# Fitting a helical minibinder to a NUDIX protein

A protein surface rich in charged side chains is already well served by water. A binder has to repay the cost of displacing that water while finding something to grip. The site studied here, on a NUDIX domain-containing protein from Bacillales, posed this problem with a cluster of glutamates beside a loop containing histidine, proline and aspartate.

Target sequence: MSHVRIRCTALIIDNDSILLVEYDERGVHYNLPGGGLEPGETVVEGVKREVLEETGAEIEVGPLALVYEMAPHKQSGDYNDNPEHGLHLIFECKLTSSSLPQLPPHPDPHQTTIKWIPINELDRVILIPNINEQIIDYVQNRRNIEVIEDHQLERLKLS

Starting binder, 85 residues: SREEADAAARRLMTDLWDYMKDGEIAGQKRALRTLRRMAATANLDDLDYYRRILRKVKPYVTDPEVARLWDEARDAVERQRRRLQ

Folding the sequences together gives this model.
């Protein structure tokens, strides 16, 4: 039985650049740092964990910037060879330390380096998912979506 | 040597990753059996690496025997981690 995976993804912005992970697998391409939500963590905790794993960076997690869905049943041909139905929650983030992000000693297979890519040069790289235009629009407009966590709300008293 | 062990671990994790994404069932089985054997003498850094890659490839498991082998490899990793802690 297939299920939808929640993926916690970071749009880490510094000096008009975003932090991307470079892959070389059937050609060079880039991903936003992130990965699947694990049992026992919130999406905010998940994005912090994934960024730390992939880049060594500590981040402050800000608003929800974008939601991206990869629905395999809507794809045709062999365009997407990942059968996973995924819902990516993409948070605007910033670094909380002065240390430079870098690949860990044991990076995921095919990860080659970490790069800061200027936002105005995003159309010059292969970003997967292909959301260059949406990122540029987000940065220009900053239409934020608040993340509301139930455990931070005051509990209602029902009579 | 440590460098040879690191290279072997990276090669195995890359093979497992590629076999999972490509749907190569026979390769998946071989890689998981090898991982189970290598876990028994791995250090904590390698075990944490194995745990991370096993977690990330789990969604690609479709074959029932691969699923069993995945569980066995996971158990071997966790058993060795407990011994070393």
């Amino acid at each position: 039985m297939s299920h939808v995976r929640i993926r916690c993804t970071a749009l880490i912005i510094d000096n008009d650049s975003i932090l991307l992970v470079e892959y070389d697998e059937r050609g060079v391409h880039y991903n936003l740092p992130g990965g699947g939500l694990e049992p026992g963590e919130t999406v905010v905790e998940g994005v912090k964990r994934e960024v730390l794993e992939e880049t060594g960076a500590e981040i402050e997690v800000g608003p929800l910037a974008l939601v991206y869905e990869m629905a395999p049943h809507k794809q045709s041909g062999d365009y997407n060879d990942n059968p996973e139905h995924g819902l990516h929650l993409i948070f605007e983030c910033k670094l909380t330390s002065s240390s430079l992000p870098q690949l860990p000693p044991h990076p995921d297979p095919h990860q080659t380096t970490i790069k800061w890519i200027p936002i105005n040069e995003l159309d010059r790289v292969i970003l997967i998912p292909n959301i260059n235009e949406q990122i540029i629009d987000y940065v220009q407009n900053r239409r934020n979506i608040e993340v509301i966590e139930d455990h931070q709300l005051e509990r209602l008293k029902l009579s | 040597s440590r460098e040879e062990a690191d290279a072997a671990a990276r090669r195995l994790m890359t093979d497992l990753w590629d076999y999972m994404k490509d749907g190569e069932i026979a390769g998946q089985k071989r890689a998981l059996r090898t991982l189970r054997r290598m876990a028994a003498t791995a250090n904590l850094d390698d075990l944490d690496y194995y745990r991370r890659i096993l977690r990330k490839v789990k969604p690609y498991v479709t074959d029932p025997e691969v699923a069993r082998l995945w569980d066995e490899a996971r158990d071997a990793v966790e058993r060795q981690r407990r011994r070393l802690q």

All complexes were modeled, and all binding outcomes were predictions drawn from those models, not measurements. Each mutant was made from the best design so far and compared with it.

## A binder loop and the end of helix 3

The first mutant changed glutamate 24 to aspartate, in a binder loop that made no lasting contact with the target. What this edit did to predicted binding was leave it as it was. Asp24 also stayed clear of the target, so shortening the acid probably mattered little, and Glu24 was retained.

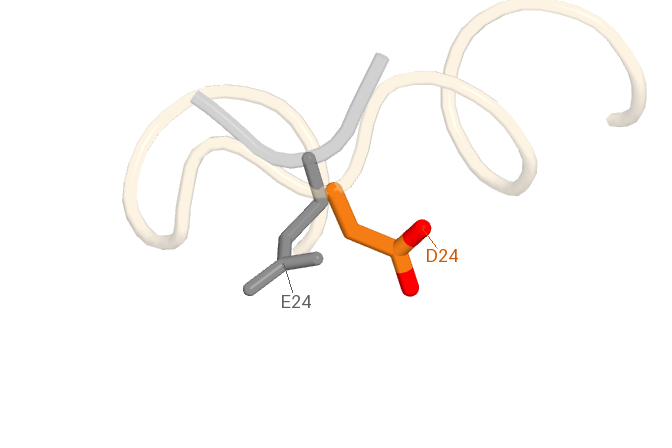
Glutamate 24 to aspartate, with no target residue near enough to draw; close-ups show the old side chain in gray, the new in orange and target residues in blue. These views use one predicted model apiece and draw its polar contacts as dashes; the text follows the consensus of the predictions, so the two can differ.

The next edit was proline 59 to arginine, in helix 3, where the proline only grazed the target's Arg5 and Glu84. Under this edit, the modeled interaction was favored. Arg59 lay against Arg5 and formed a salt bridge with Glu84. The added reach apparently outweighed both the nearby positive charges of the target's Arg5 and Arg7 and the loss of a bridge from binder Arg55 to target Glu50. Arg59 was carried forward.

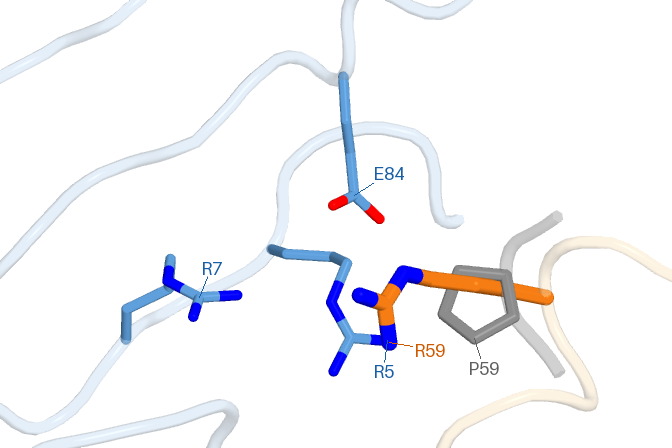
Proline 59 to arginine, with target Arg5, Arg7 and Glu84.

## Helix 1 and its neighbors

Threonine 14 to valine altered a helix 1 residue that rested on the target's Pro109. The model indicated unaltered binding. Valine, similar in shape, rested on the same ring, suggesting that the threonine hydroxyl contributed little. Thr14 stayed.

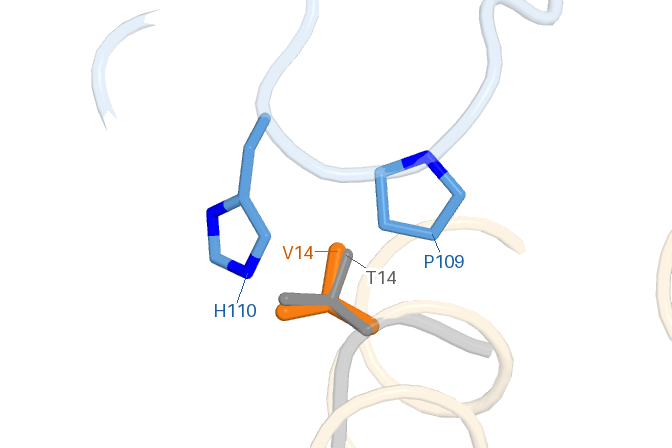
Threonine 14 to valine, with target Pro109 and His110.

One mutant combined lysine 21 to alanine with aspartate 45 to asparagine. Lys21, in helix 1, had formed a salt bridge with target Glu25, while Asp45, in helix 3, had brushed target His106. This binder was predicted to be comparable to the best design so far. Ala21 lost the bridge and Asn45 remained a marginal contact. The bridge seemed dispensable, although the edits could have offset each other. Neither was kept.

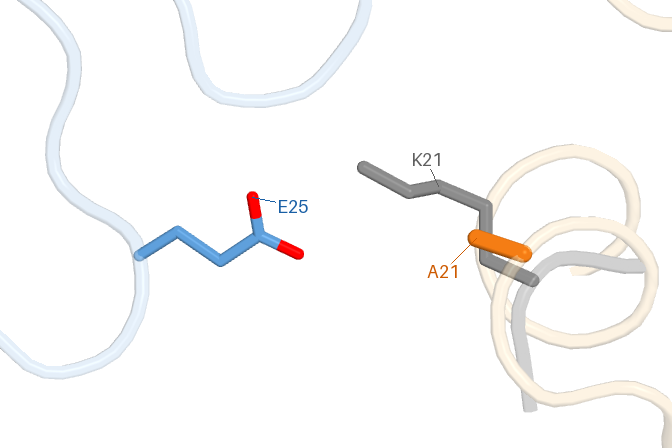
Lysine 21 to alanine, with target Glu25.

Tryptophan 17 to tyrosine replaced a helix 1 ring that covered the target's Asp108 and Pro109. What this did to computed binding, relative to the best design so far, was reduce it. Tyr17 reached only Pro109, and a new contact between binder Ile53 and that proline did not compensate. The broader indole probably covered the loop better, and Trp17 remained.

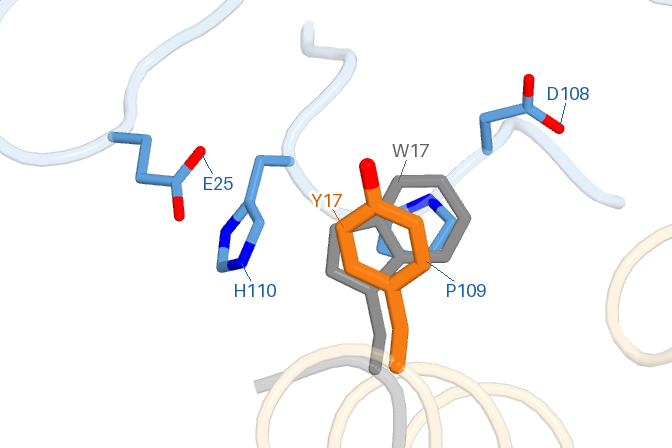
Tryptophan 17 to tyrosine, with target Glu25, Asp108, Pro109 and His110.

## The histidine loop and the glutamate cluster

Arginine 30 to glutamate was paired with aspartate 46 to asparagine. Arg30, in helix 2, had no persistent partner on the target, and Asp46, in helix 3, just reached target His106. The predicted effect was to strengthen binding. Asn46 hydrogen-bonded to His106 and binder Asp6 settled against the same histidine, while Glu30 stayed out of contact. The hydrogen bond was a plausible cause, but neither edit was tested alone. Both were carried forward.

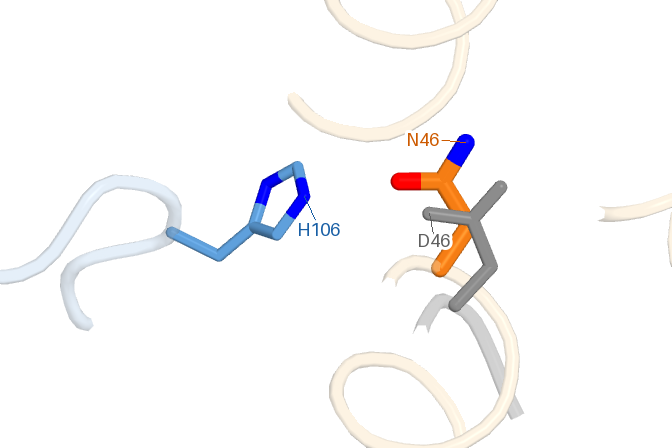
Aspartate 46 to asparagine, with target His106.

Arginine 52 to glutamine changed a well-connected helix 3 residue. Arg52 had leaned on the target's Glu53, hydrogen-bonded to the His106 backbone and formed a salt bridge with Asp108. In this mutant, the modeled interaction was disfavored. Gln52 offered only a hydrogen bond to Asp108, and binder Asp6 lost touch with His106. A shorter, neutral amide seemed a poor substitute for a long cation, so Arg52 stayed.

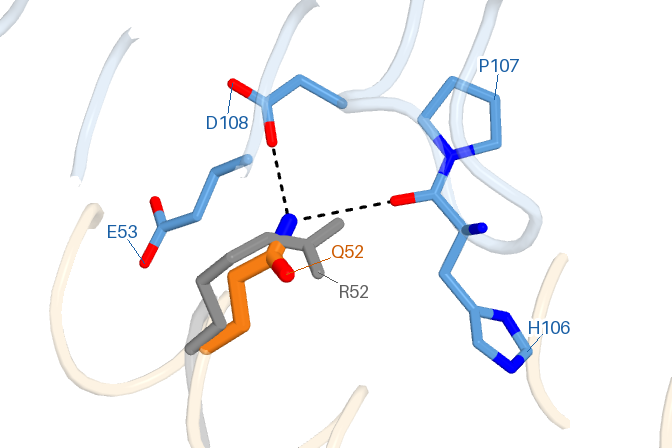
Arginine 52 to glutamine, with target Glu53, His106, Pro107 and Asp108.

Aspartate 6 to asparagine came together with arginine 55 to aspartate. Asp6, in helix 1, had rested on target His106. Arg55, in helix 3, had lain along target Glu38 and bridged to it and Glu53, despite the target's nearby Arg49. The model gave severely impaired binding. Asn6 still touched His106, but Asp55 engaged nothing. The binder's Trp17, Arg52 and Lys56 also lost contacts, though its Lys21 and Asp22 gained bridges to target Glu25 and Arg26. Placing an acid among glutamates was the likelier cause, but it was not tested separately. Both edits were dropped.

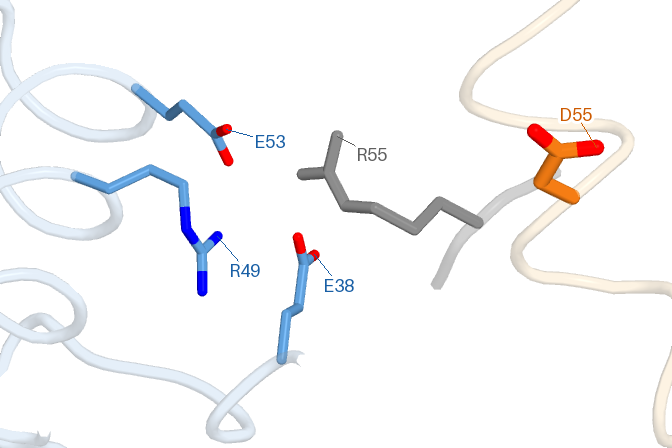
Arginine 55 to aspartate, with target Glu38, Arg49 and Glu53.

Asparagine 46 to leucine removed the amide that hydrogen-bonded to target His106. This binder was predicted to be stronger than the best design so far. Leu46 nestled against the histidine, and binder Ile53 made contact with target Asp108. Nonpolar contact with the ring may have been worth more than a hydrogen bond competing with water. Leu46 was carried forward.

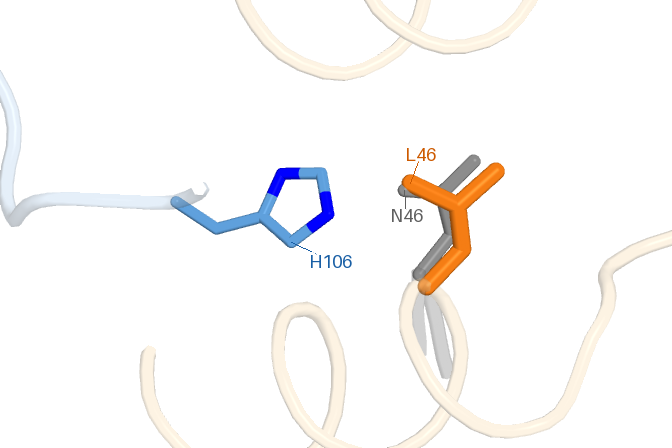
Asparagine 46 to leucine, with target His106.

## Along the face of helix 3

Arginine 59 to aspartate reversed the charge of the residue that lay against target Arg5 and paired with Glu84. The computed effect, relative to the best design so far, was to reduce binding. Asp59 touched both residues and formed a salt bridge with Arg5, but now placed its negative charge near Glu84. That repulsion, or the shorter side chain, may have canceled the benefit of the new bridge. Arg59 was retained.

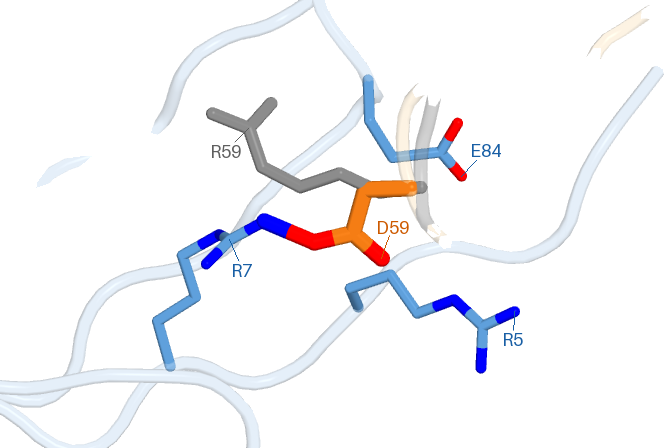
Arginine 59 to aspartate, with target Arg5, Arg7 and Glu84, and the old binder laid onto the new pose.

Tyrosine 49 to leucine exchanged another side chain that sat against target His106. What the edit did to predicted binding was weaken it. Leu49 still touched the histidine, so the contacts alone did not explain the loss. A flat aromatic ring may have fitted the imidazole better from this position. Tyr49 stayed.

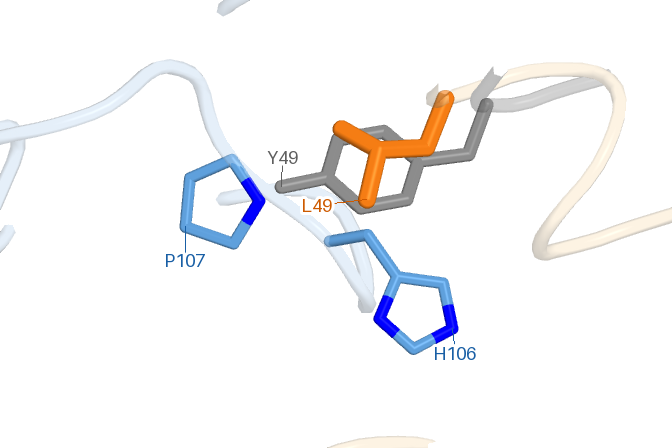
Tyrosine 49 to leucine, with target His106 and Pro107.

The next mutant joined aspartate 6 to glutamate with lysine 56 to leucine. Asp6 had contacted target His106, while Lys56 had lain against target Asp108 and bridged to it, Glu50 and Glu53. Under these edits, the modeled interaction was disfavored. Glu6 kept the histidine contact, but Leu56 merely skimmed Asp108. Binder Arg52 gained bridges to Glu50 and Glu53, approached the target's Arg49 and gave up its hydrogen bond to the His106 backbone. Losing the lysine's charge was the probable cause, though Glu6 could have contributed. Neither edit was kept.

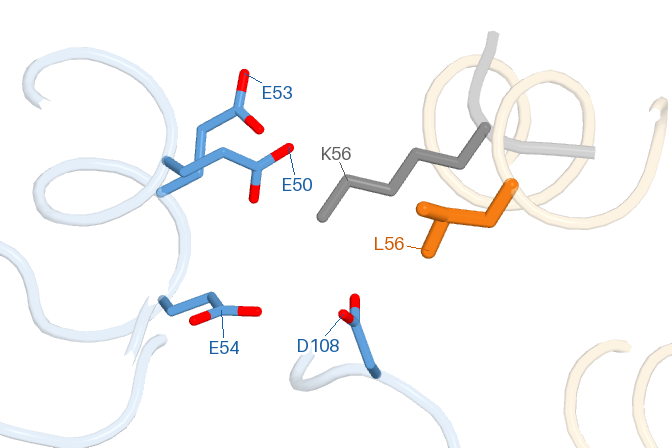
Lysine 56 to leucine, with target Glu50, Glu53, Glu54 and Asp108.

Methionine 13 to asparagine was combined with arginine 52 to glutamate. Met13, in helix 1, had lightly touched target Pro109, and Arg52 had engaged target Glu53, His106 and Asp108. The prediction was greatly impaired binding. The model could not place this mutant reliably, so no new contacts could be assigned. Glu52 might have been repelled by the target's acids, and Asn13 might have disturbed the binder's own packing. Both were discarded.

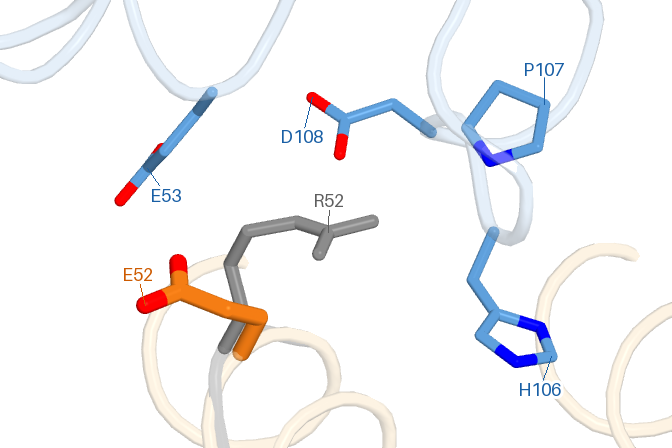
Arginine 52 to glutamate, with target Glu53, His106, Pro107 and Asp108, and the mutant laid onto the earlier design's pose.

Arginine 59 to tyrosine replaced the cation beside target Arg5 and Glu84 with a neutral ring. This binder was comparable in predicted strength to the best design so far. Tyr59 lay against the target's His3, Arg5 and Glu84 and hydrogen-bonded to the His3 backbone, while binder Tyr60 hydrogen-bonded to Glu84. These contacts apparently made up for the salt bridge. Arg59 remained.

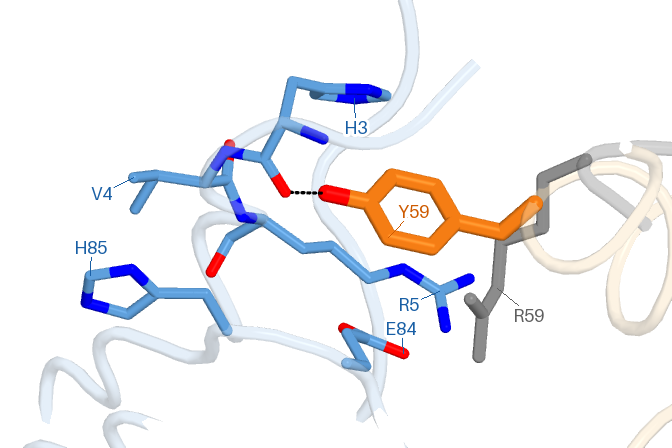
Arginine 59 to tyrosine, with target His3, Arg5 and Glu84 among the residues drawn.

Arginine 59 to phenylalanine again replaced the side chain touching target Arg5 and Glu84. What it did to computed binding was essentially nothing. Phe59 rested on the target's His3 and Arg5, while binder Tyr60 hydrogen-bonded to Arg5 and touched Glu84. Since arginine, tyrosine and phenylalanine fared alike, a large, flat-ended side chain seemed to matter more than positive charge. Arg59 was kept.

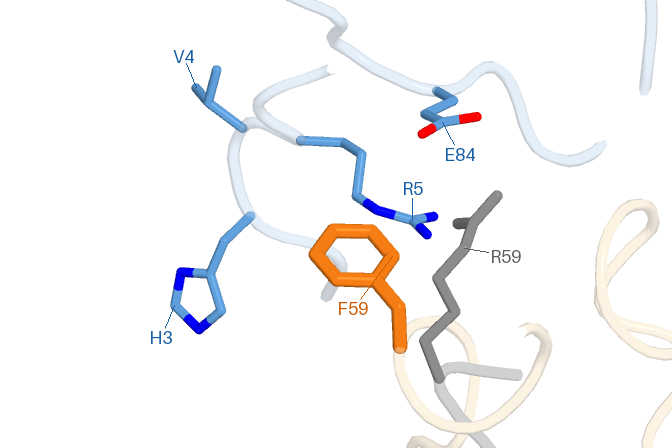
Arginine 59 to phenylalanine, with target His3, Val4, Arg5 and Glu84.

Leucine 46 to asparagine and tyrosine 49 to phenylalanine together altered residues that lay against target His106. The pair left predicted binding about as it was. Asn46 regained its hydrogen bond and Phe49 preserved the ring contact, suggesting that the tyrosine hydroxyl was unnecessary. Because leucine had earlier outperformed asparagine, either that advantage was modest or Phe49 offset its loss. Leu46 and Tyr49 stayed.

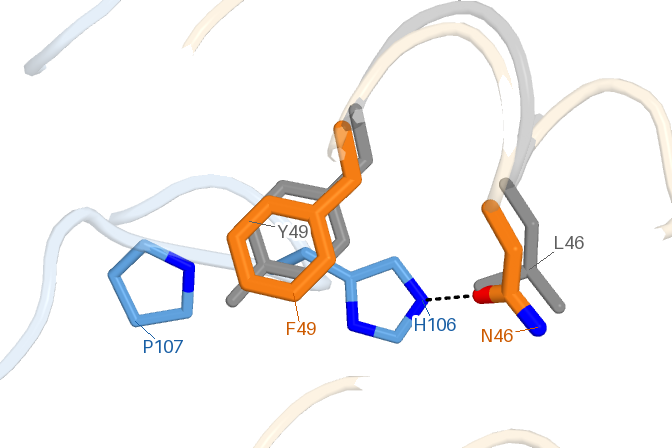
Tyrosine 49 to phenylalanine and leucine 46 to asparagine, with target His106 and Pro107.

Arginine 52 to lysine changed the cation that contacted target Glu53, the His106 backbone and Asp108. The modeled interaction was essentially unaffected. Lys52 kept the backbone hydrogen bond and the Asp108 bridge, although it no longer touched Glu53 and binder Ile53 slipped off Asp108. Set beside the glutamine result, this suggested that a long, positive side chain was the important feature. Arg52 was retained.

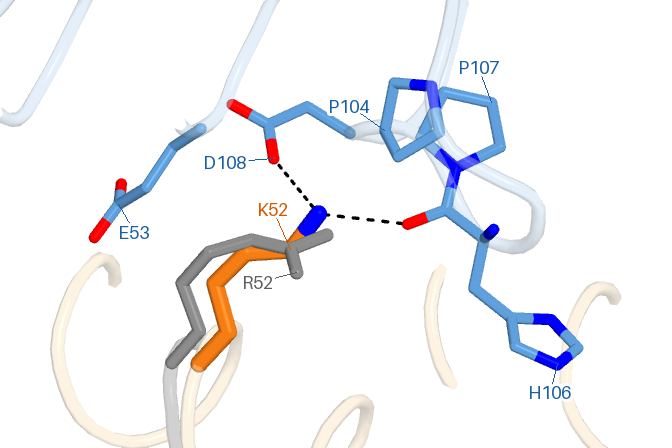
Arginine 52 to lysine, with target Glu53, His106 and Asp108 among the residues drawn.

## The whole interface

The best design overall differed from the start by arginine 30 to glutamate, aspartate 46 to leucine and proline 59 to arginine. It was predicted to bind far better, with a confidently modeled interface.

Final binder: SREEADAAARRLMTDLWDYMKDGEIAGQKEALRTLRRMAATANLDLLDYYRRILRKVKRYVTDPEVARLWDEARDAVERQRRRLQ

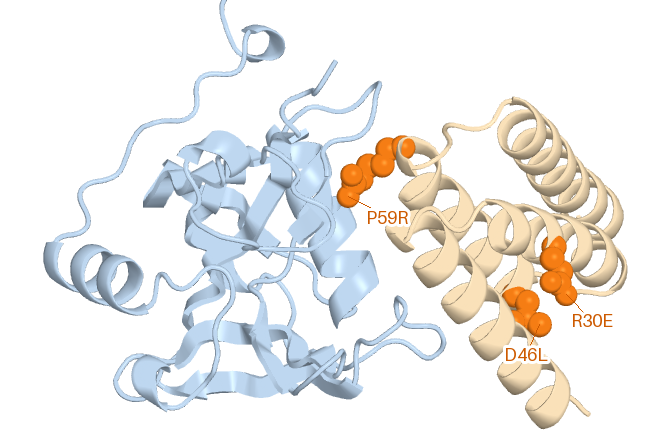
The final complex, with the target in pale blue, the binder in pale orange and side chains that differ from the start as orange spheres.

The predictions favored a row of cations on helix 3 facing the target's acids. Position 52 accepted arginine or lysine to reach Asp108 and the His106 backbone. Arg55 served Glu38 and Glu53, and Lys56 served Glu50, Glu53 and Asp108, although the evidence for these two positions came from paired edits.

Around the target's loop, the predictions favored broad or nonpolar surfaces: tryptophan at binder position 17 over Asp108 and Pro109, and leucine at 46 with an aromatic ring at 49 against His106. Position 59, beside target Arg5 and Glu84, did best with a large side chain, whether arginine, tyrosine or phenylalanine. The changes to avoid, on these predictions, were neutral or acidic replacements in the cationic row, a smaller ring at 17, leucine at 49, and proline or aspartate at 59.